A minibinder for a bacterial tRNA-specific adenosine deaminase

The starting design was a helical minibinder of 90 residues, set against a bacterial tRNA-specific adenosine deaminase. Its structures and all the outcomes that follow were computed, and none was measured.

Target sequence: MRQIRPAAIIDRSRDRDFMREALTLAAQGAALGEVPVGAVLVHDGVIIGRGFNCPISTSDPSAHAEMVAIRAAAQAVDNYRLPGSTLYVTLEPCSMCAGLIVHSRVARVVYGALEPKAGIVQSQGQFFTQGFLNHRVLYEGGVLAEECGAVLTEFFRARRTKSPSP

Starting binder sequence: GDEDQERRDKRELKEPLRFLQRLMKKYEKKGGPYQSKASLEVLRDAIKDLEKKAKSGKYTKVGREAYKEVAELRKKIEKWIKEYRRRKKQ

This is the structural model for those sequences.
């Protein structure tokens, strides 16, 4: 039986600030030619892991922002489980990262923009509510959604149109 | 400050500080400056972020105490990083 804590336990007052940190990381990825997705892993108001999407730069098909941030956080606290933590990511997680979020025992995930084709949290499914999971993840989307989406839209538009020469 | 400021200081300074203090103790048990460069830098960055927030001016008693404790964490992590760098050069 799941235990419910009072509503005052979830502190959303820093959600936008932490999502802006994730957006800064997304911009770093874009500067390297990566699809701009960023993530930060937070515990008790402390960022303990940072990542941006970098599969091309690292030749690593699993190097999504969430994966990089969670790995960094796990190393920093010397524990592959991250209870009590919140992950902020600029784009709705895919199934690979959603599985990692559960496995690492992240308590809450906050995302910005929806990913209609690959997002599994609410777009292509409701991953975190599935009965086969052995850990409940709280989730919330839409934080800075327009800014998070605009970064992606501009990235793909710029590459499609080939910037004109001066 | 007023009661709202004391509540803010506790949430934004004291709670992160207690987390970092626990993490520093864990690092001490696992070798302190012999931790990986990446782990030491994550901890240092987190302490620096909290120190920057804490030095923005005078706070309530809670805030002023937190700032002093953050300064002590900062001294310790910088000492560990200096020792890490010395060991790596040899």
């Amino acid at each position: 039986m799941r235990q419910i804590r009072p509503a005052a336990i979830i502190d959303r007052s820093r959600d936008r600030d932490f999502m802006r940190e994730a957006l800064t990381l997304a911009a770093q990825g874009a500067a390297l030619g990566e699809v701009p997705v960023g993530a930060v892993l937070v515990h008790d108001g402390v960022i303990i892991g940072r990542g941006f999407n970098c599969p091309i730069s690292t030749s690593d098909p699993s190097a999504h922002a969430e994966m990089v941030a969670i790995r960094a956080a796990a190393q920093a606290v010397d524990n592959y489980r991250l209870p009590g933590s919140t992950l902020y990511v600029t784009l709705e997680p895919c199934s690979m990262c959603a599985g990692l979020i559960v496995h690492s025992r992240v308590a809450r995930v906050v995302y910005g923009a929806l990913e209609p084709k690959a997002g599994i949290v609410q777009s292509q499914g409701q991953f975190f509510t599935q009965g086969f999971l052995n850990h409940r993840v709280l989730y919330e989307g839409g934080v800075l959604a327009e800014e998070c989406g605009a970064v992606l839209t501009e990235f793909f538009r710029a590459r499609r149109t080939k910037s004109p020469s001066p | 400050g007023d009661e709202d400021q004391e509540r803010r200081d506790k949430r934004e300074l004291k709670e992160p500080l207690r987390f970092l203090q626990r993490l520093m103790k864990k690092y001490e048990k696992k070798g302190g400056p012999y931790q990986s460069k990446a782990s030491l830098e994550v901890l240092r960055d987190a302490i620096k972020d909290l120190e920057k927030k804490a030095k923005s001016g005078k706070y309530t008693k809670v805030g002023r105490e937190a700032y002093k404790e953050v300064a002590e964490l900062r001294k310790k992590i910088e000492k560990w990083i200096k020792e890490y760098r010395r060991r790596k050069k040899q």

The binder presented its first two helices to the target. From helix 1, Phe19 lay against the target's His43, Asp44, Val46 and Ile48, while Leu20 met Val46 and Leu23 met Val77. Among the binder's polar side chains, Arg11 hydrogen-bonded to the target's Ser13, Arg22 paired with Asp44, and Lys26 and Tyr27 reached the backbone of Val77 and Ala76, respectively. The binder's Lys30, in a loop, formed a salt bridge with the target's Asp78.

From helix 2, Ser39 hydrogen-bonded to the backbone of the target's Gln75, Val42 rested on Ile48 and Ala76, Asp49 paired with Arg50, and Lys53 sat near Arg14. Each mutant was made from the best design so far, the incumbent, and compared with it.

1. Lys89 to Arg was predicted to be tolerated, ranking about level with the starting design. This position lies at the far end of helix 3, where neither side chain kept a lasting contact with the target. Trading one positive charge for another there offered no evident gain, and the incumbent stayed.

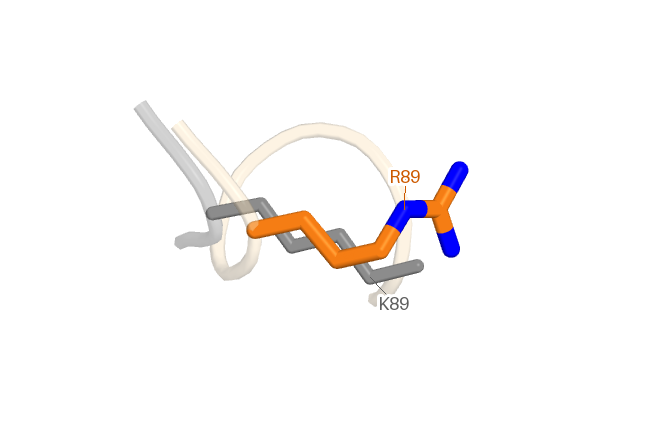
Binder Lys89 to Arg, with the old side chain in gray and the new in orange; target residues, blue in these close-ups, are too distant to appear. Dashes in these pictures mark polar contacts in a single prediction; a bond that most other predictions lack is treated as absent in the text.

2. Phe19 to Trp ranked far worse and was dropped. The phenyl ring had fitted against the target's His43, Asp44, Val46 and Ile48, whereas the mutant could not be placed reliably on the target. Tryptophan is also aromatic, but its fused rings may have been too broad for the space.

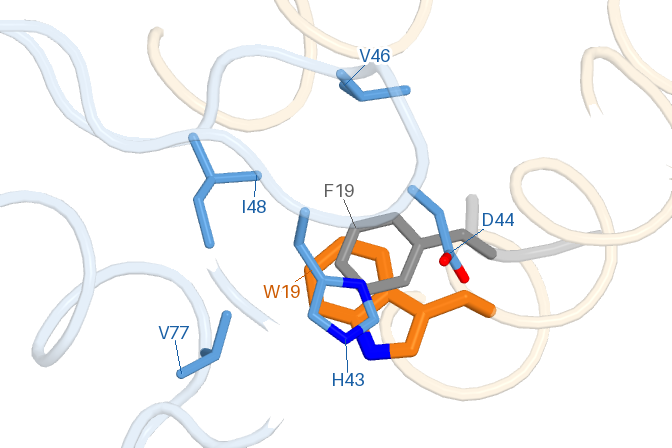
Binder Phe19 to Trp, beside the target's His43, Asp44, Val46, Ile48 and Val77.

3. Arg11 to Lys left predicted affinity about the same. On helix 1, the arginine had hydrogen-bonded to the target's Ser13; the lysine instead lay against the target's Asp11 and formed a salt bridge with it. One polar contact apparently stood in for another, and the incumbent kept its arginine.

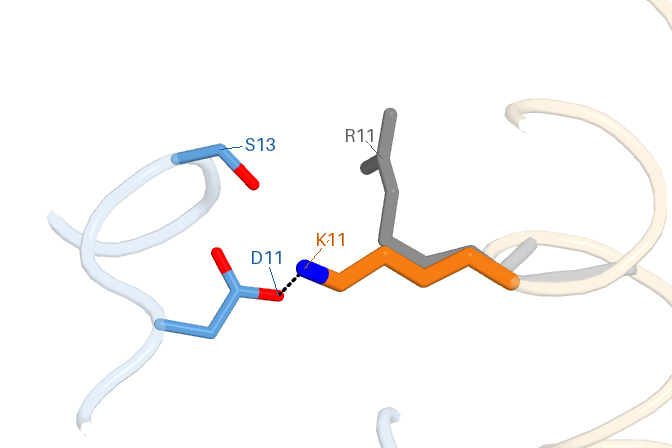
Binder Arg11 to Lys, with the target's Asp11 and Ser13.

4. Lys26 to Glu was predicted to be severely damaging, and it was discarded. The lysine had reached from helix 1 to hydrogen-bond with the backbone of the target's Val77. Glutamate cannot donate such a bond and would bring negative charge near the target's Asp78. That is a plausible cause, although the mutant's own placement was too uncertain to confirm it.

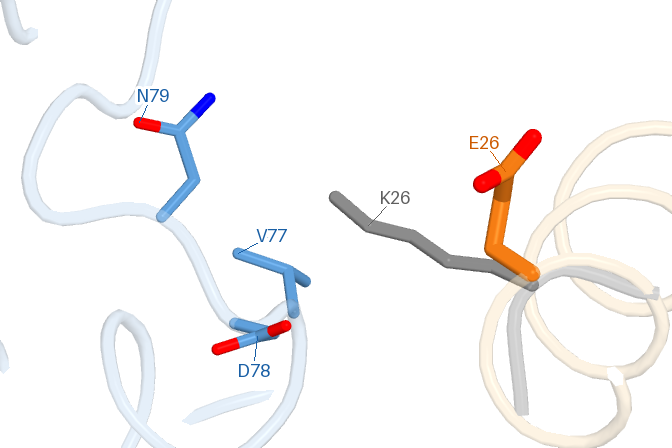
Binder Lys26 to Glu, laid onto the earlier design's pose, with the target's Val77, Asp78 and Asn79.

5. With Phe19 to Met, predicted affinity was much lower, and no trustworthy binding arrangement emerged. Methionine is hydrophobic, but its slender, flexible chain probably could not replace a flat ring against the target's His43, Asp44, Val46 and Ile48. Phenylalanine remained.

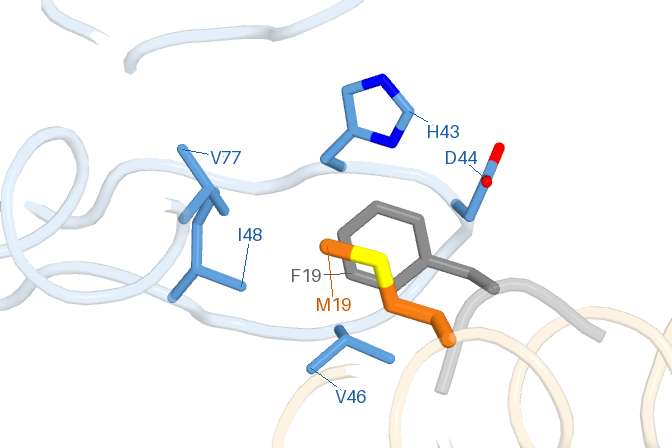
Binder Phe19 to Met, near the target's His43, Asp44, Val46, Ile48 and Val77.

6. Ser39 to His was computed to be highly unfavorable and was set aside. The small serine on helix 2 had hydrogen-bonded to the backbone of the target's Gln75. With histidine, the binder's position became uncertain, perhaps because a ring could not fit so close to the target's main chain.

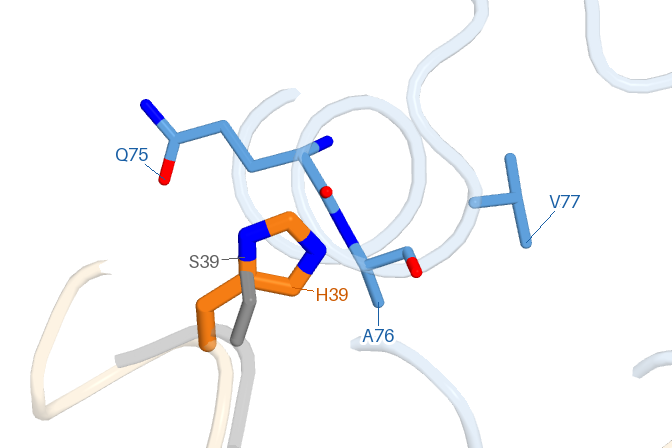
Binder Ser39 to His, with the target's Gln75, Ala76 and Val77.

7. Glu28 to Thr gave what was expected to be a far weaker binder, so the incumbent stood. The glutamate had made no persistent contact with the target, yet the mutant lacked a dependable pose. The contacts did not explain this. Threonine, branched next to the backbone, suits helices less well and may have unsettled helix 1.

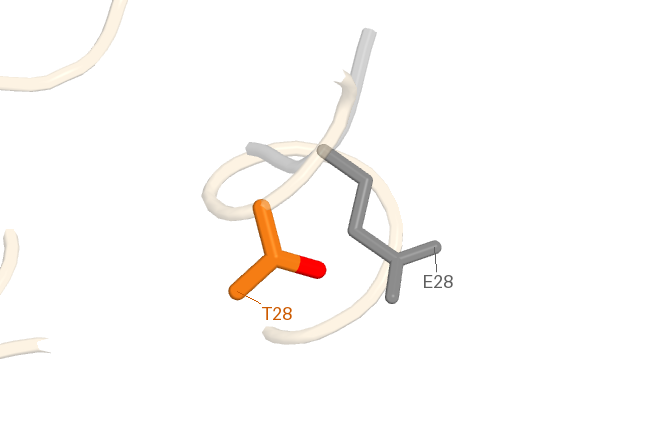
Binder Glu28 to Thr, with no target residue near enough to draw.

8. Lys53 to Trp ranked worse and was not kept. The lysine on helix 2 had put a positive charge beside the target's positive Arg14. Tryptophan removed that charge and lay against the arginine, but the binder shifted on the target. Accommodating the large ring may have cost more than relieving the repulsion gained.

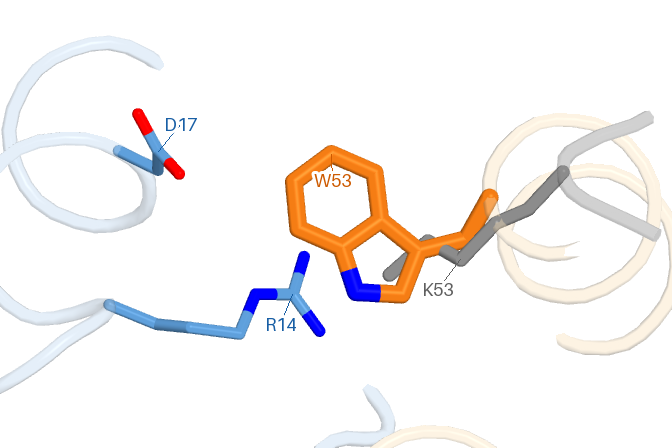
Binder Lys53 to Trp, with the target's Arg14 and Asp17.

9. Phe19 to Leu was predicted to be damaging, though less so than tryptophan or methionine. Again the mutant had no reliable placement. Leucine's short, branched chain probably covered the target's surface from His43 to Ile48 less well than the phenyl ring, which stayed in the incumbent.

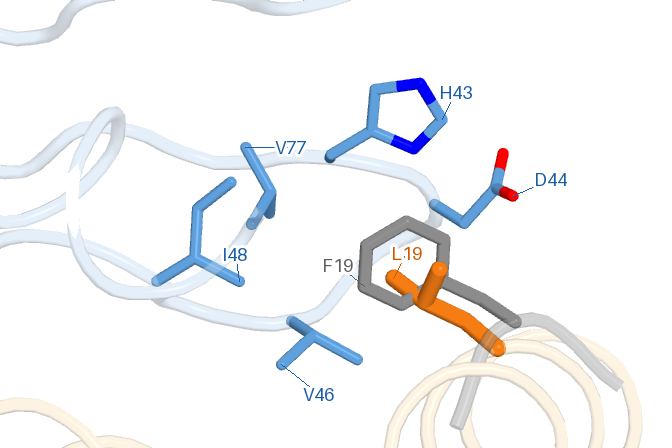
Binder Phe19 to Leu, alongside the target's His43, Asp44, Val46, Ile48 and Val77.

10. Arg22 to Pro lowered predicted affinity and was rejected. The arginine had formed a salt bridge with the target's Asp44, and the proline held no contact in its place. Proline also lacks the backbone hydrogen that a helix uses for bonding, so the lost charge and a distorted helix 1 could both have contributed.

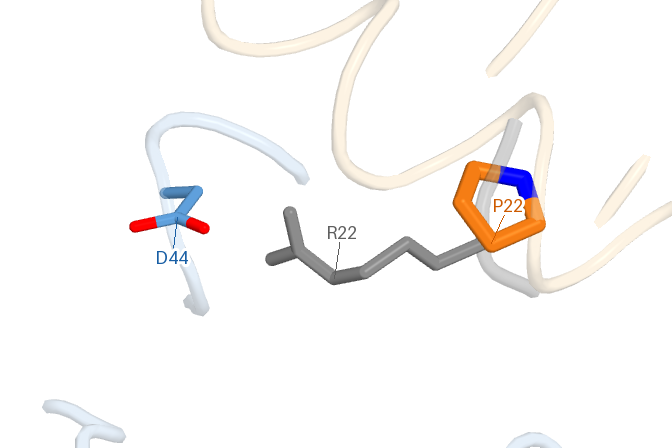
Binder Arg22 to Pro, with the target's Asp44.

11. Lys10 to Arg was computed to be essentially neutral. Neither residue engaged the target consistently from this early part of helix 1, and the charge was unchanged. The starting design remained the incumbent.

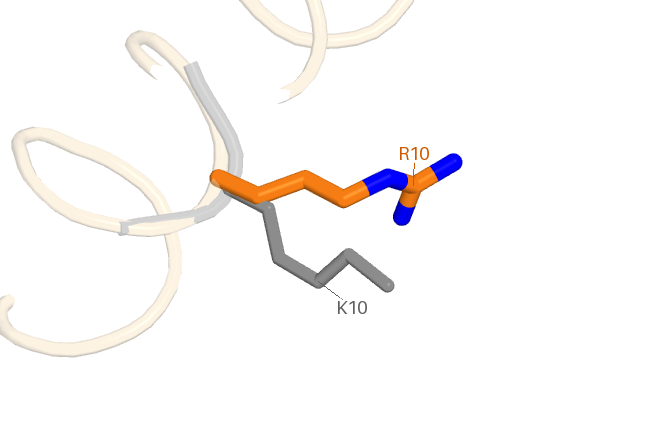
Binder Lys10 to Arg, with no target residue within drawing range.

12. Glu15 to Lys was predicted to be advantageous, and this mutant became the incumbent. The glutamate on helix 1 had only grazed the target's Asp44, one acid beside another. Lysine settled against that aspartate and formed a salt bridge. Reversing the charge likely turned a mild repulsion into an attraction, at a target residue already served by the binder's Arg22.

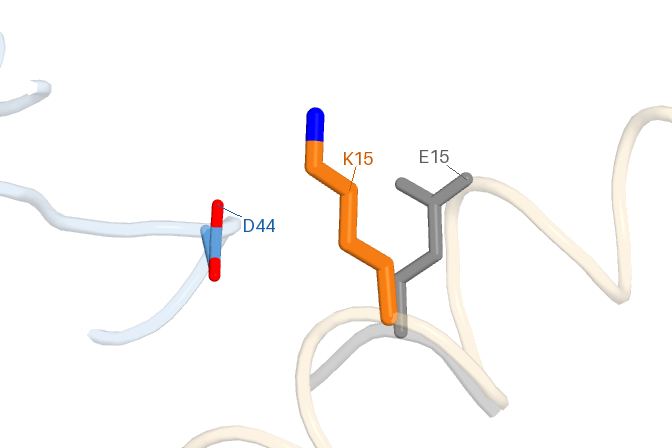
Binder Glu15 to Lys, with the target's Asp44.

13. Lys53 to Met ranked better and was carried forward together with Lys15. Methionine removed the like charge near the target's Arg14 and rested against that side chain. Tryptophan had done both of those things and ranked worse, so shape presumably mattered: a slim, flexible chain could make the contact without displacing the binder.

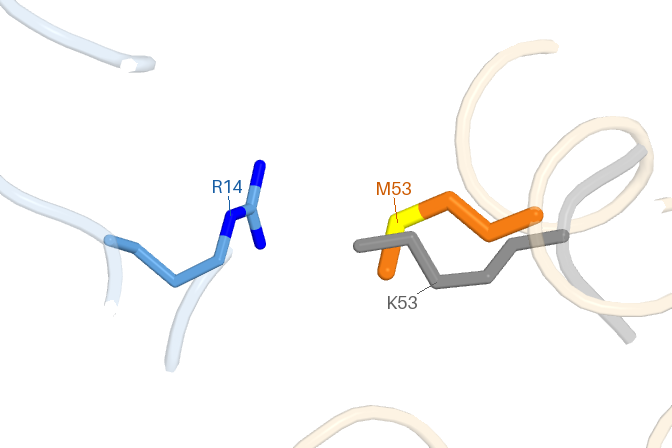
Binder Lys53 to Met, with the target's Arg14.

14. With Gln35 to Arg, predicted affinity was higher, and the new incumbent held Lys15, Met53 and Arg35. The glutamine, in a binder loop, had found no regular partner, whereas the longer, positive arginine formed a salt bridge with the target's Asp78. The binder's Lys26 also came to rest against Asp78, while its Arg11 lost a salt bridge that it had made with the target's Asp11 in the previous incumbent. The gains around Asp78 seemingly outweighed that loss.

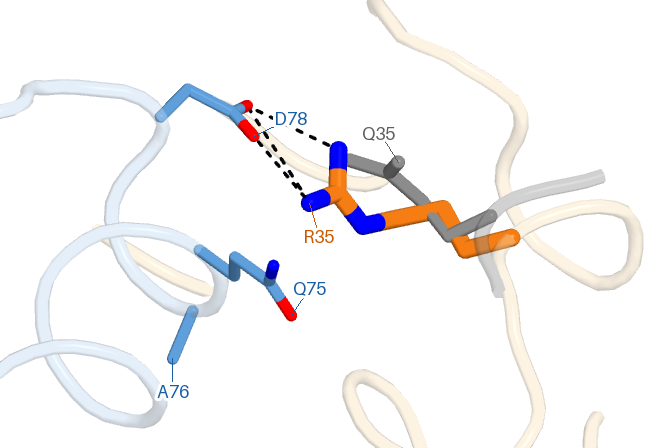
Binder Gln35 to Arg, with the target's Gln75, Ala76 and Asp78.

15. Val42 to Ser was computed to be unfavorable and was not adopted. From helix 2, the valine had nestled against the target's Ile48 and Ala76, which the serine scarcely reached. A smaller, polar side chain probably left this nonpolar patch poorly covered.

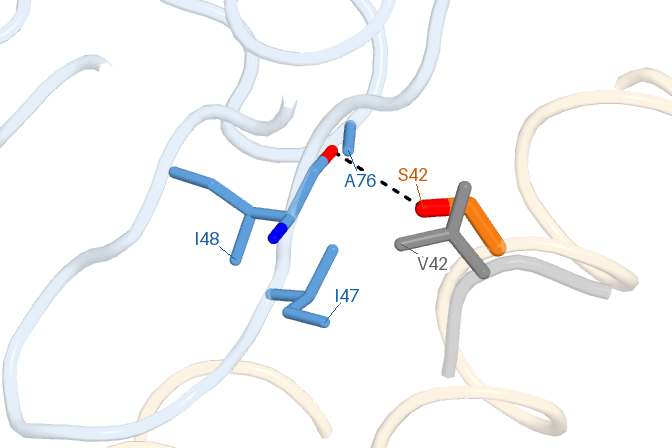
Binder Val42 to Ser, with the target's Ile47, Ile48 and Ala76.

16. Leu23 to Phe was expected to make a weaker binder, and leucine stayed. The ring extended this helix 1 position's contact from the target's Val77 to Ala76 as well, and the binder's Ser39 gained a hydrogen bond to the Ala76 backbone. However, the binder's Tyr27 lost its own bond to that backbone, and Lys26 no longer lay against the target's Asp78. The extra bulk apparently disturbed useful contacts nearby.

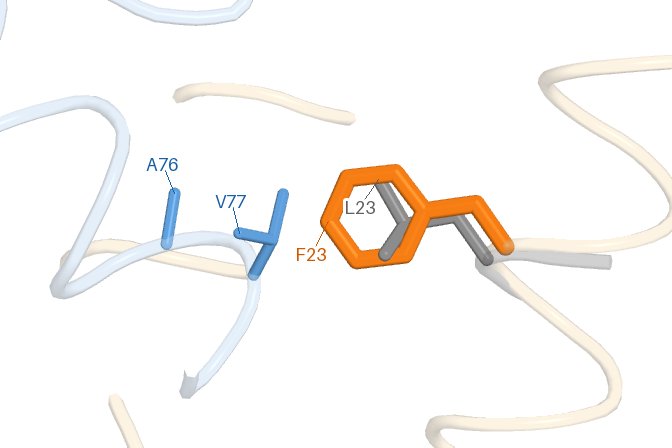
Binder Leu23 to Phe, with the target's Ala76 and Val77.

17. Phe19 to Tyr was predicted to be tolerated, with no clear gain, so phenylalanine was retained. Tyrosine met the same target residues, His43, Asp44, Val46 and Ile48. Set beside the results for tryptophan, methionine and leucine, this suggested that the site suited a single six-membered aromatic ring.

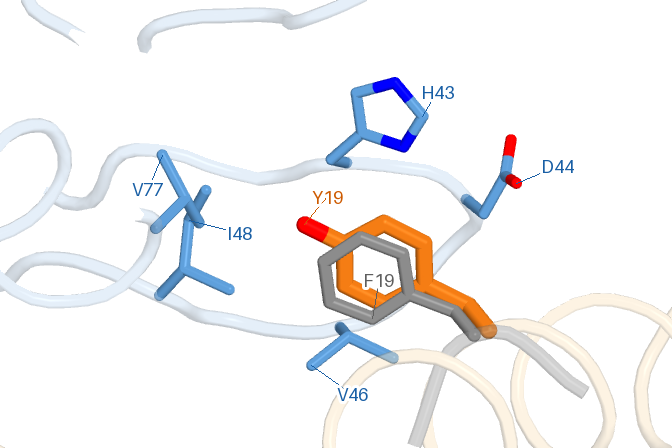
Binder Phe19 to Tyr, against the target's His43, Asp44, Val46, Ile48 and Val77.

The best design overall was mutant 14, which combined Glu15 to Lys, Lys53 to Met and Gln35 to Arg. It ranked far better than the start, and its interface was predicted with confidence. In that final model, Lys15 still lay against the target's Asp44, but its salt bridge and the Met53 contact with Arg14 were not among the steady interactions, so those details were less certain.

Final binder sequence: GDEDQERRDKRELKKPLRFLQRLMKKYEKKGGPYRSKASLEVLRDAIKDLEKMAKSGKYTKVGREAYKEVAELRKKIEKWIKEYRRRKKQ

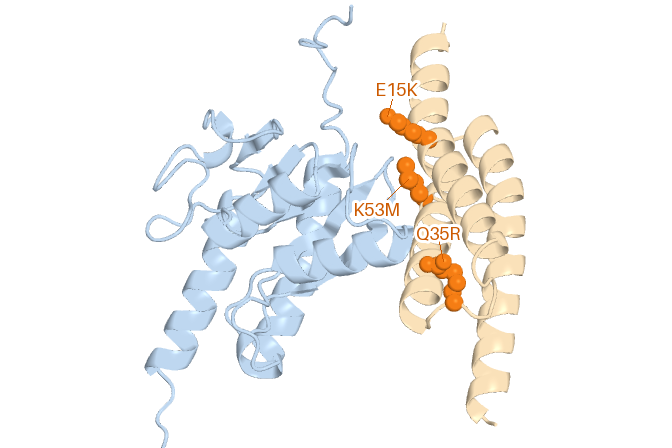
The whole final complex, with the target in pale blue, the binder in pale orange and the side chains that differ from the start as orange spheres.

For this target, the predictions favored a closely fitted hydrophobic center. That meant Phe or Tyr at binder position 19 against the target's His43, Asp44, Val46 and Ile48, leucine at 23 against Val77, and valine at 42 against Ile48 and Ala76. Around it they favored positive side chains facing the target's acids: Lys15 and Arg22 at Asp44, and Lys26 and Arg35 at Asp78, with Lys26 also bonding to the Val77 backbone. Near the target's Arg14, they preferred a slim, uncharged residue at 53. The binder's Leu20, Tyr27 and Asp49 also contributed contacts, to Val46, the Ala76 backbone and Arg50 respectively, but were never varied.

The predictions argued against like charges facing each other, oversized rings at binder positions 19, 23, 39 and 53, nonaromatic replacements at 19, and a small polar residue at 42. They also disfavored proline at 22 and threonine at 28, residues poorly suited to a helix, even though position 28 had no steady partner on the target.